# A nanobody against an archease strand

A glutamate on a beta strand stood out in this site on an archease domain-containing protein from Euryarchaeota. In the starting model, a nanobody loop ran alongside it, linked by backbone hydrogen bonds.

Target sequence: MIANKFDYFEVPADIGVRVWGNSINEIFMNAALAVTNLMINPKYIEKKILKEIEIIGNDLSSLLVNWITEILVIRDSEEILFSSFEIEISRDQKSLNAKAWGNYIKGIPLEMDIKAITYSMFKFEEINENNFYLQFVLDI

Starting nanobody: QLQLVESGGGLVQAGGSLRLSCTASGSTKTAGWFRQGPGKEREFVAVIFFSSGKAYYVDSVKGRFTISRDNAKNTLYLQMNSLKSEDTAVYYCAANTSPSAPLEYWGKGTRVTVSS

A model of the two together, with the target as the first chain:
């Protein structure tokens, strides 16, 4: 069995992201890492600032969209990006609580601007016990 | 149908460089490199898109590895610089023939060993 944390696929004008993990918490963590990796090398992000983040949604897809959107909102409003996450998703899959560690991205030009996460080509699968798959498209 | 053959692996000292090649039996769209280290799961290393020509990398290799392709020769390359012991792995090339499809074609791998 071959397991990646994430990779990327080509979508015209945009970029697709595939994510794997052993739990839903892990795929949401790996999704945040995959998105951050497109914008900046995470090794440039020191873990000096902790943010506690709460996300509410109606289902997994809206929870993911709201989670990634919040990362982009914090990037825009505070100029902070994160390199480490602890994530807990509720049993009903309608809330997410995260601790995110990162720092200001002062003086570091981003590798890519990400405009938004979309619902396009969203897929969530439990491949087998403790093996989960998530995919989504980012508007760039 | 599509066959992928890697070459260029070998033993190299830490800090050294190595260039991997992957020759495809036909045209590919998205193509990439993956690796599996001792006792580890296979991980994504780099991908290059056909239409845009853009490349994307896992964080641990950024600034050290460069993926490129020569479409006329159906060949994919991975230039690996500033090698570290943790880069020791079997390296696989993978590709699809439709840009948004899963990477369904895989080579048999080439071994890279980085000694200290």
């Amino acid at each position: 069995m071959i397991a990646n944390k994430f990779d990327y696929f080509e979508v015209p004008a945009d970029i697709g992201v595939r994510v794997w993990g052993n739990s839903i918490n892990e795929i949401f963590m790996n999704a945040a890492l995959a998105v951050t990796n497109l914008m900046i090398n995470p090794k440039y992000i020191e873990k000096k600032i902790l943010k506690e983040i709460e996300i509410i949604g109606n289902d997994l897809s809206s929870l993911l969209v709201n989670w990634i959107t919040e990362i982009l909102v914090i990037r825009d409003s505070e100029e902070i990006l994160f390199s480490s996450f602890e994530i807990e998703i509720s049993r009903d899959q309608k809330s997410l609580n995260a601790k995110a560690w990162g720092n200001y991205i002062k003086g570091i030009p981003l590798e890519m601007d990400i405009k938004a996460i979309t619902y396009s080509m969203f897929k969530f699968e439990e491949i087998n016990e403790n093996n989960f798959y998530l995919q989504f498209v980012l508007d760039i | 149908q599509l066959q992928l053959v890697e070459s260029g692996g070998g033993l190299v000292q830490a800090g050294g460089s190595l260039r991997l090649s992957c020759t495809a039996s036909g045209s590919t769209k998205t193509a990439g490199w993956f690796r599996q280290g001792p006792g580890k799961e296979r991980e994504f290393v780099a991908v290059i898109f056909f239409s845009s020509g853009k490349a994307y990398y896992v964080d641990s290799v950024k600034g050290r590895f460069t993926i490129s392709r020569d479409n006329a020769k159906n060949t994919l390359y991975l230039q690996m610089n500033s090698l570290k012991s943790e880069d020791t792995a079997v390296y696989y090339c993978a590709a699809n023939t439709s840009p948004s499809a899963p990477l369904e074609y895989w080579g048999k791998g080439t071994r890279v060993t980085v000694s200290s």

That glutamate was Glu10. Nearby, the target's Tyr8, Phe9 and Ile15 offered a largely nonpolar surface. Numbering here is sequential along each chain and follows no antibody scheme.

Each design made one or two swaps in the parent sequence, meaning the best one so far. Every structure, gain and loss described here was computed, and none was measured.

## Around Glu10 and Arg18

The first design combined S51R in the nanobody's CDR2 loop with P99K in CDR3. Ser51 had a backbone hydrogen bond to target Glu10, which Pro99 only grazed. The pair scored far below the start, and the nanobody could not be placed reliably. Positive charges near a glutamate sound attractive, but the longer side chains or the loss of proline may have disturbed the loops.

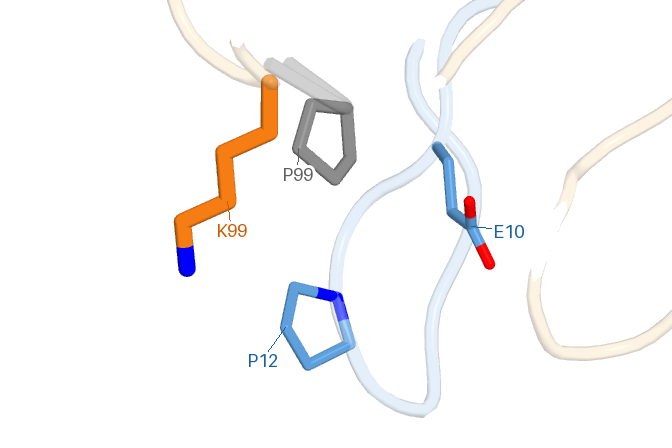
P99K overlaid on the parent's pose near target Glu10 and Pro12, with the old side chain gray, the new one orange and target residues blue. Only one of the repeated predictions is pictured each time, with dashes for its possible hydrogen bonds; the discussion ignores those that don't recur across predictions.

Next came A101P and P102E. The binder's Ala101 made a backbone hydrogen bond to target Arg18, while Pro102 brushed the same residue. Together the swaps were predicted to strengthen binding, and both entered the parent sequence. Pro101 kept the hydrogen bond and added contact with target Phe9, whereas Glu102 still hardly reached Arg18. Proline may have supplied a compact nonpolar surface and a stiffer loop, though the gain could not be assigned to either swap alone.

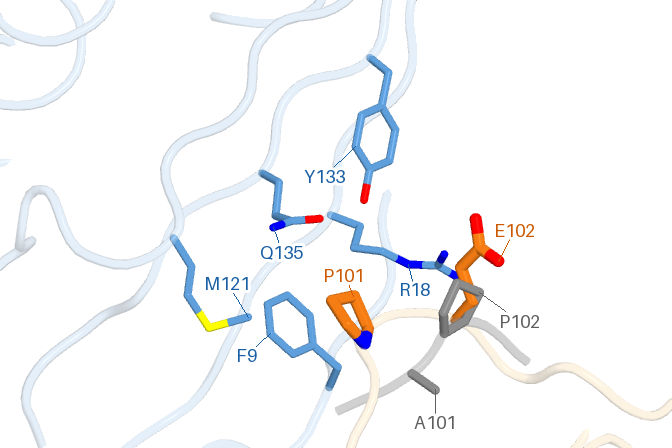
A101P and P102E beside target Phe9, Arg18, Met121 and Gln135.

## Along the strand from Tyr8 to Glu10

V47Y replaced a binder valine that lay just within reach of target Tyr8. This design scored far below the parent sequence and yielded no dependable model of the complex. A large phenol ring probably needed more room than this position offered.

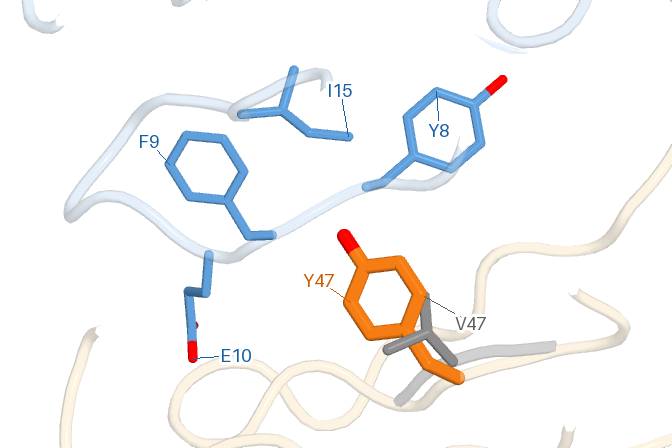
V47Y overlaid on the parent's pose near target Tyr8, Phe9, Glu10 and Ile15.

S52N changed a serine that shared a backbone hydrogen bond with target Glu10. The design scored above the parent sequence and replaced it. Asn52 itself scarcely met Glu10, but the binder's Thr30 and Ser51 gained hydrogen bonds to that glutamate. Elsewhere, binder Glu41 lost its contact with target Ala3. The benefit seemed indirect, with asparagine perhaps favoring a loop shape that let other residues engage Glu10.

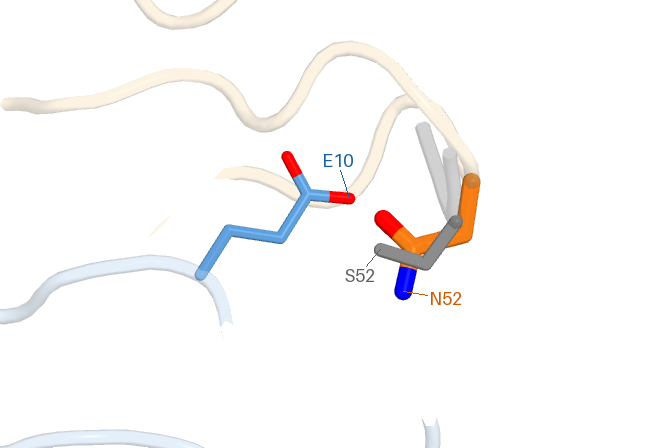
S52N next to target Glu10.

## The patch around Phe9, Met121 and Gln135

In the updated parent sequence, binder Pro101 rested against target Phe9, Met121 and Gln135 and retained its backbone bond to Arg18. Swapping it for methionine, P101M, was predicted to weaken binding greatly. Met101 kept those contacts except the one with Gln135, and binder Tyr56 picked up target Met112. Such modest changes did not explain so large a drop, which may have reflected the loss of proline's backbone constraint.

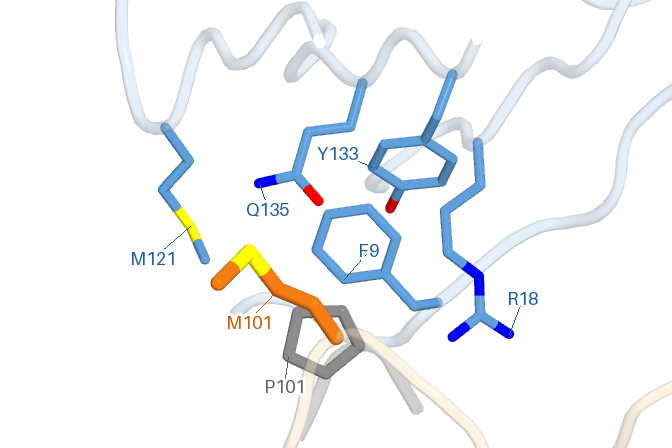
P101M among target Phe9, Arg18, Met121, Tyr133 and Gln135.

Another design paired S51R with P101T, changing both the serine bonded to target Glu10 and the proline on the Phe9 patch. It scored far below the parent sequence, with no trustworthy binding arrangement. Arginine removed a small hydroxyl-bearing side chain and threonine likely loosened the loop, so either could have been responsible.

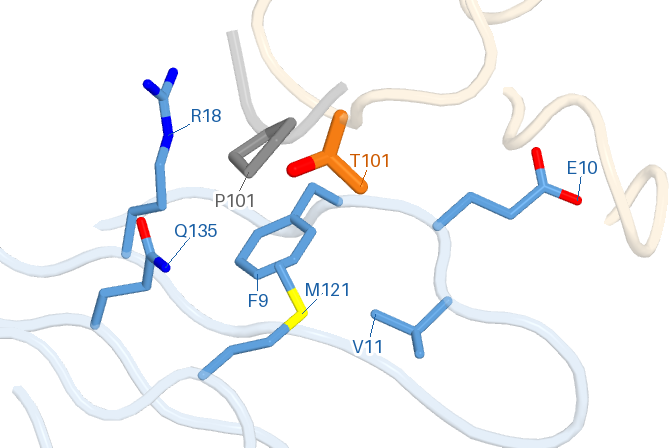
P101T superimposed on the parent's pose beside target Phe9, Arg18, Met121 and Gln135.

## Aromatic contacts at Tyr8 and Ile15

F49Y and N52R were tried together. The binder's Phe49 lay against target Tyr8, Phe9, Glu10 and Ile15, while Asn52 only skimmed Glu10. Predicted binding weakened sharply, and the nanobody's position became uncertain. Tyrosine's hydroxyl may have been hard to accommodate where the ring sat, but the arginine's share of the loss was unknown.

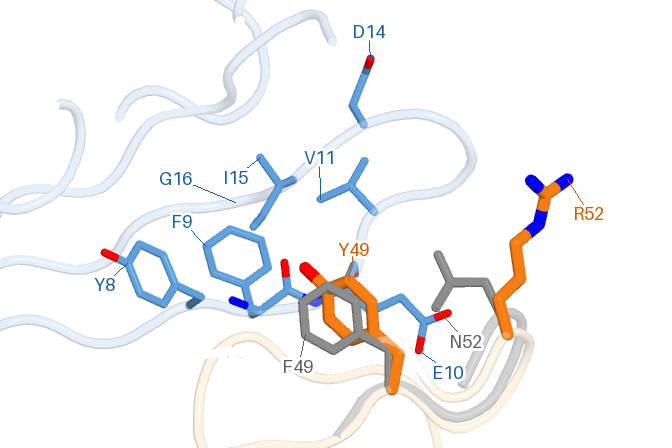
F49Y and N52R laid onto the parent's pose near target Tyr8, Phe9, Glu10, Asp14 and Ile15.

F49K exchanged the same ring, spanning the target strand and Ile15, for lysine. The score fell far below that of the parent sequence, and no convincing complex emerged. Any attraction to target Glu10 apparently could not repay the cost of losing a broad aromatic face and putting a charge among nonpolar neighbors.

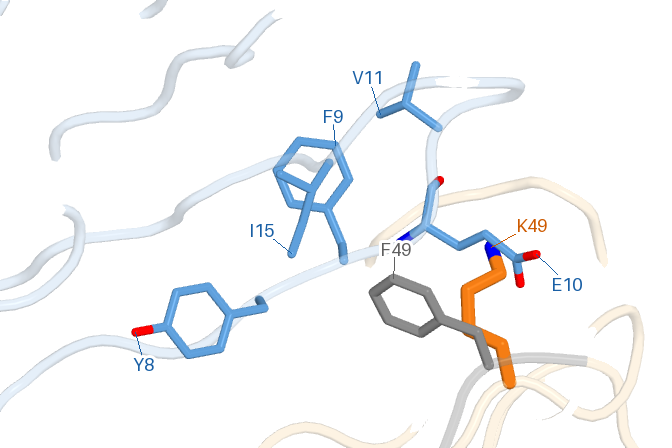
F49K overlaid on the parent's pose with target Tyr8, Phe9, Glu10 and Ile15.

The next design carried F50V and Y56F. Binder Phe50 had a backbone hydrogen bond to target Glu10, and Tyr56 nestled against target Tyr8, Ile15 and Leu38. The combination scored below the parent sequence. Val50 preserved the backbone bond, and Phe56 kept the tyrosine's partners while adding target Met112. The contacts therefore did not account for the decline, although branched valine might have suited the loop less well.

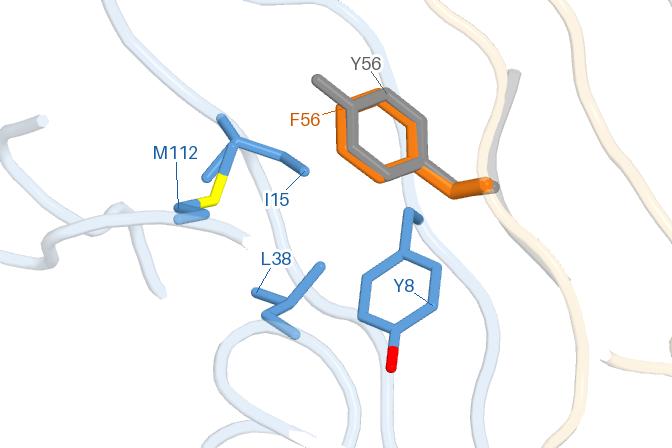
Y56F beside target Tyr8, Ile15, Leu38 and Met112.

## Where CDR2 and CDR3 meet the strand

S51H put an imidazole ring in place of the serine hydrogen-bonded to target Glu10. This swap alone was predicted to weaken binding substantially, leaving the complex poorly defined. Histidine can form hydrogen bonds too, so serine's small size and short reach probably mattered.

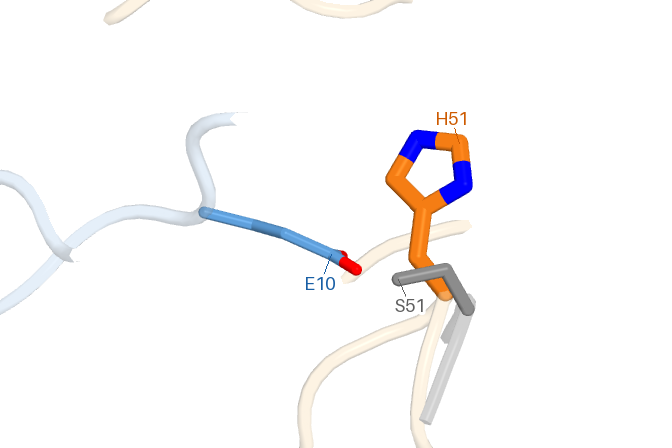
S51H laid onto the parent's pose beside target Glu10.

With P101W, tryptophan replaced the proline that touched target Phe9, Met121 and Gln135. The design scored far below the parent sequence and could not be positioned with confidence. As with methionine, extra hydrophobic surface seemed a poor substitute for a compact, rigid ring.

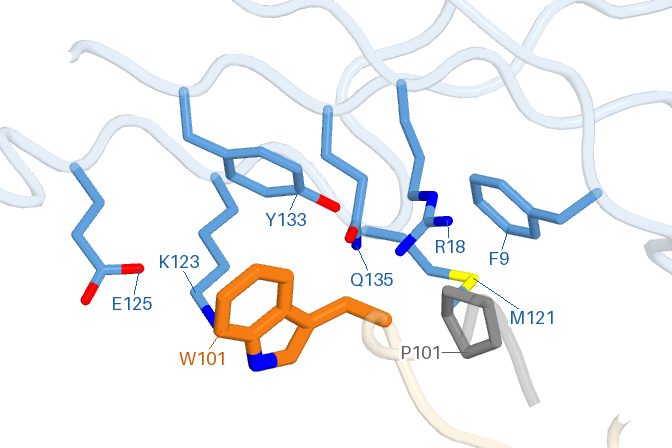
P101W overlaid on the parent's pose among target Phe9, Arg18, Met121, Tyr133 and Gln135.

F49Y then returned alongside S100Y. Binder Phe49 covered the target strand and Ile15, while Ser100 made only glancing contact with target Phe9. Binding was predicted to weaken a great deal, and the model settled on no reliable arrangement. Tyr49 was again a suspect, but it was never tested alone, and the added bulk at position 100 could also have interfered.

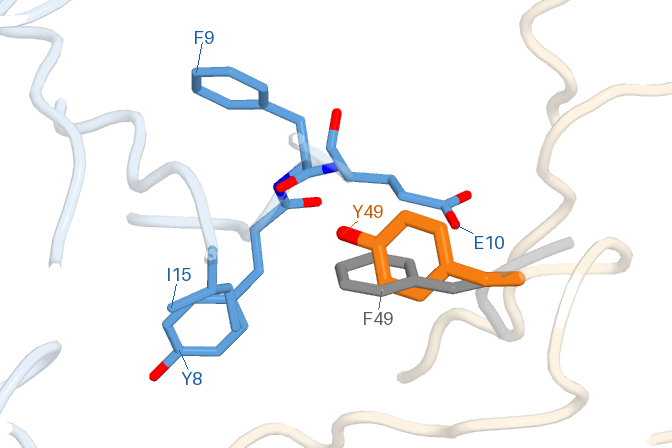
F49Y superimposed on the parent's pose near target Tyr8, Phe9, Glu10 and Ile15.

V47Y was combined with S51N, altering the valine at the fringe of target Tyr8 and the serine bonded to Glu10. The result scored far below the parent sequence, without a credible placement on the target. V47Y had done similar damage alone in an earlier parent, so this said little about asparagine at position 51.

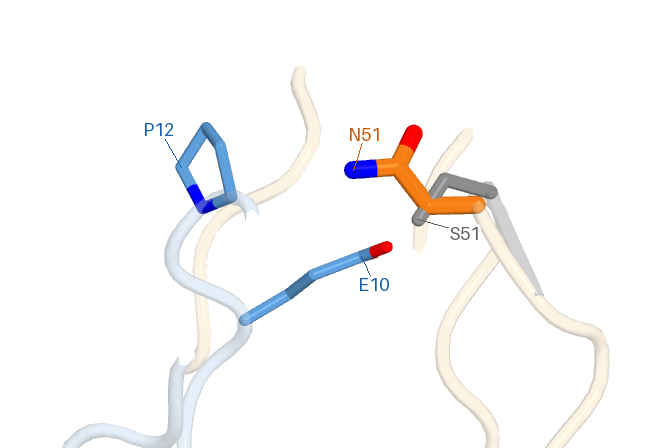
S51N laid onto the parent's pose near target Glu10 and Pro12.

F49L kept a hydrophobic residue where phenylalanine met target Tyr8, Phe9, Glu10 and Ile15. Predicted binding weakened steeply, and the binding geometry was left unresolved. Being nonpolar was apparently not enough, as branched leucine probably could not cover the surface the way a flat ring did.

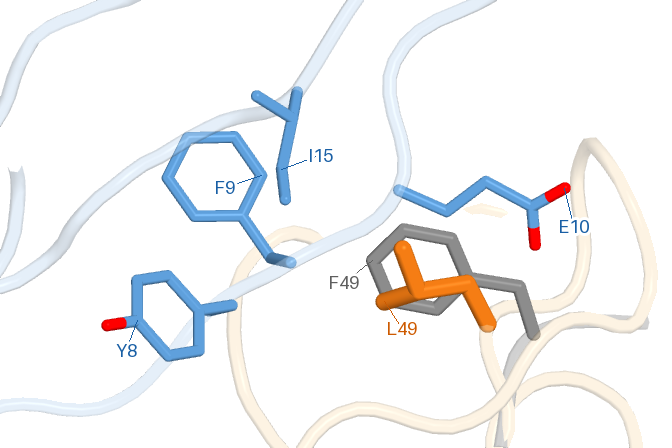
F49L overlaid on the parent's pose beside target Tyr8, Phe9, Glu10 and Ile15.

Pairing F49L with P101V changed the phenylalanine and the proline that both leaned on target Phe9. This design scored far below the parent sequence and gave no well-defined complex. The leucine could have explained the loss by itself, leaving valine's effect unknown.

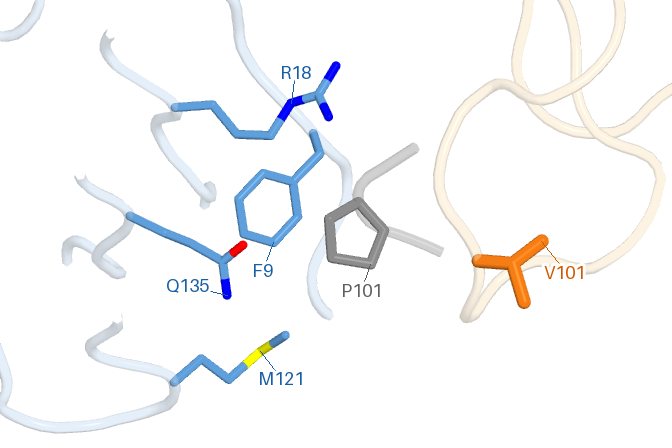
P101V superimposed on the parent's pose near target Phe9, Arg18, Met121 and Gln135.

## The interface as a whole

The best design carried S52N, A101P and P102E. It scored far above the start, and its interface was predicted with confidence.

Final nanobody: QLQLVESGGGLVQAGGSLRLSCTASGSTKTAGWFRQGPGKEREFVAVIFFSNGKAYYVDSVKGRFTISRDNAKNTLYLQMNSLKSEDTAVYYCAANTSPSPELEYWGKGTRVTVSS

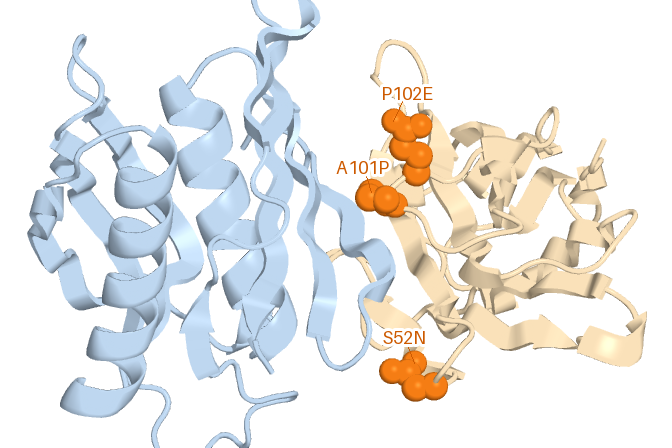
The whole final complex, with the target pale blue, the binder pale orange and the S52N, A101P and P102E side chains as orange spheres.

The predictions favored a binder that met target Glu10 with backbone hydrogen bonds from positions 50 and 51 and with small hydroxyl-bearing residues, Thr30 and Ser51. Asn52 appeared to support that arrangement. On the nonpolar surface, they favored a flat phenylalanine at binder position 49, against target Tyr8, Phe9 and Ile15, and a compact proline at 101, against Phe9, Met121 and Gln135.

Farther out, binder Tyr56 covered target Tyr8, Ile15 and Leu38. Binder Tyr57 and Lys62 hydrogen-bonded to target Asn37, and Lys62 formed a salt bridge with target Glu111, though neither position was varied.

The predictions argued against bulky side chains at binder positions 47 and 51, against replacing Phe49 or Pro101, and against adding positive charge merely because Glu10 was close. Fit and loop shape seemed to count for more here than extra size or charge.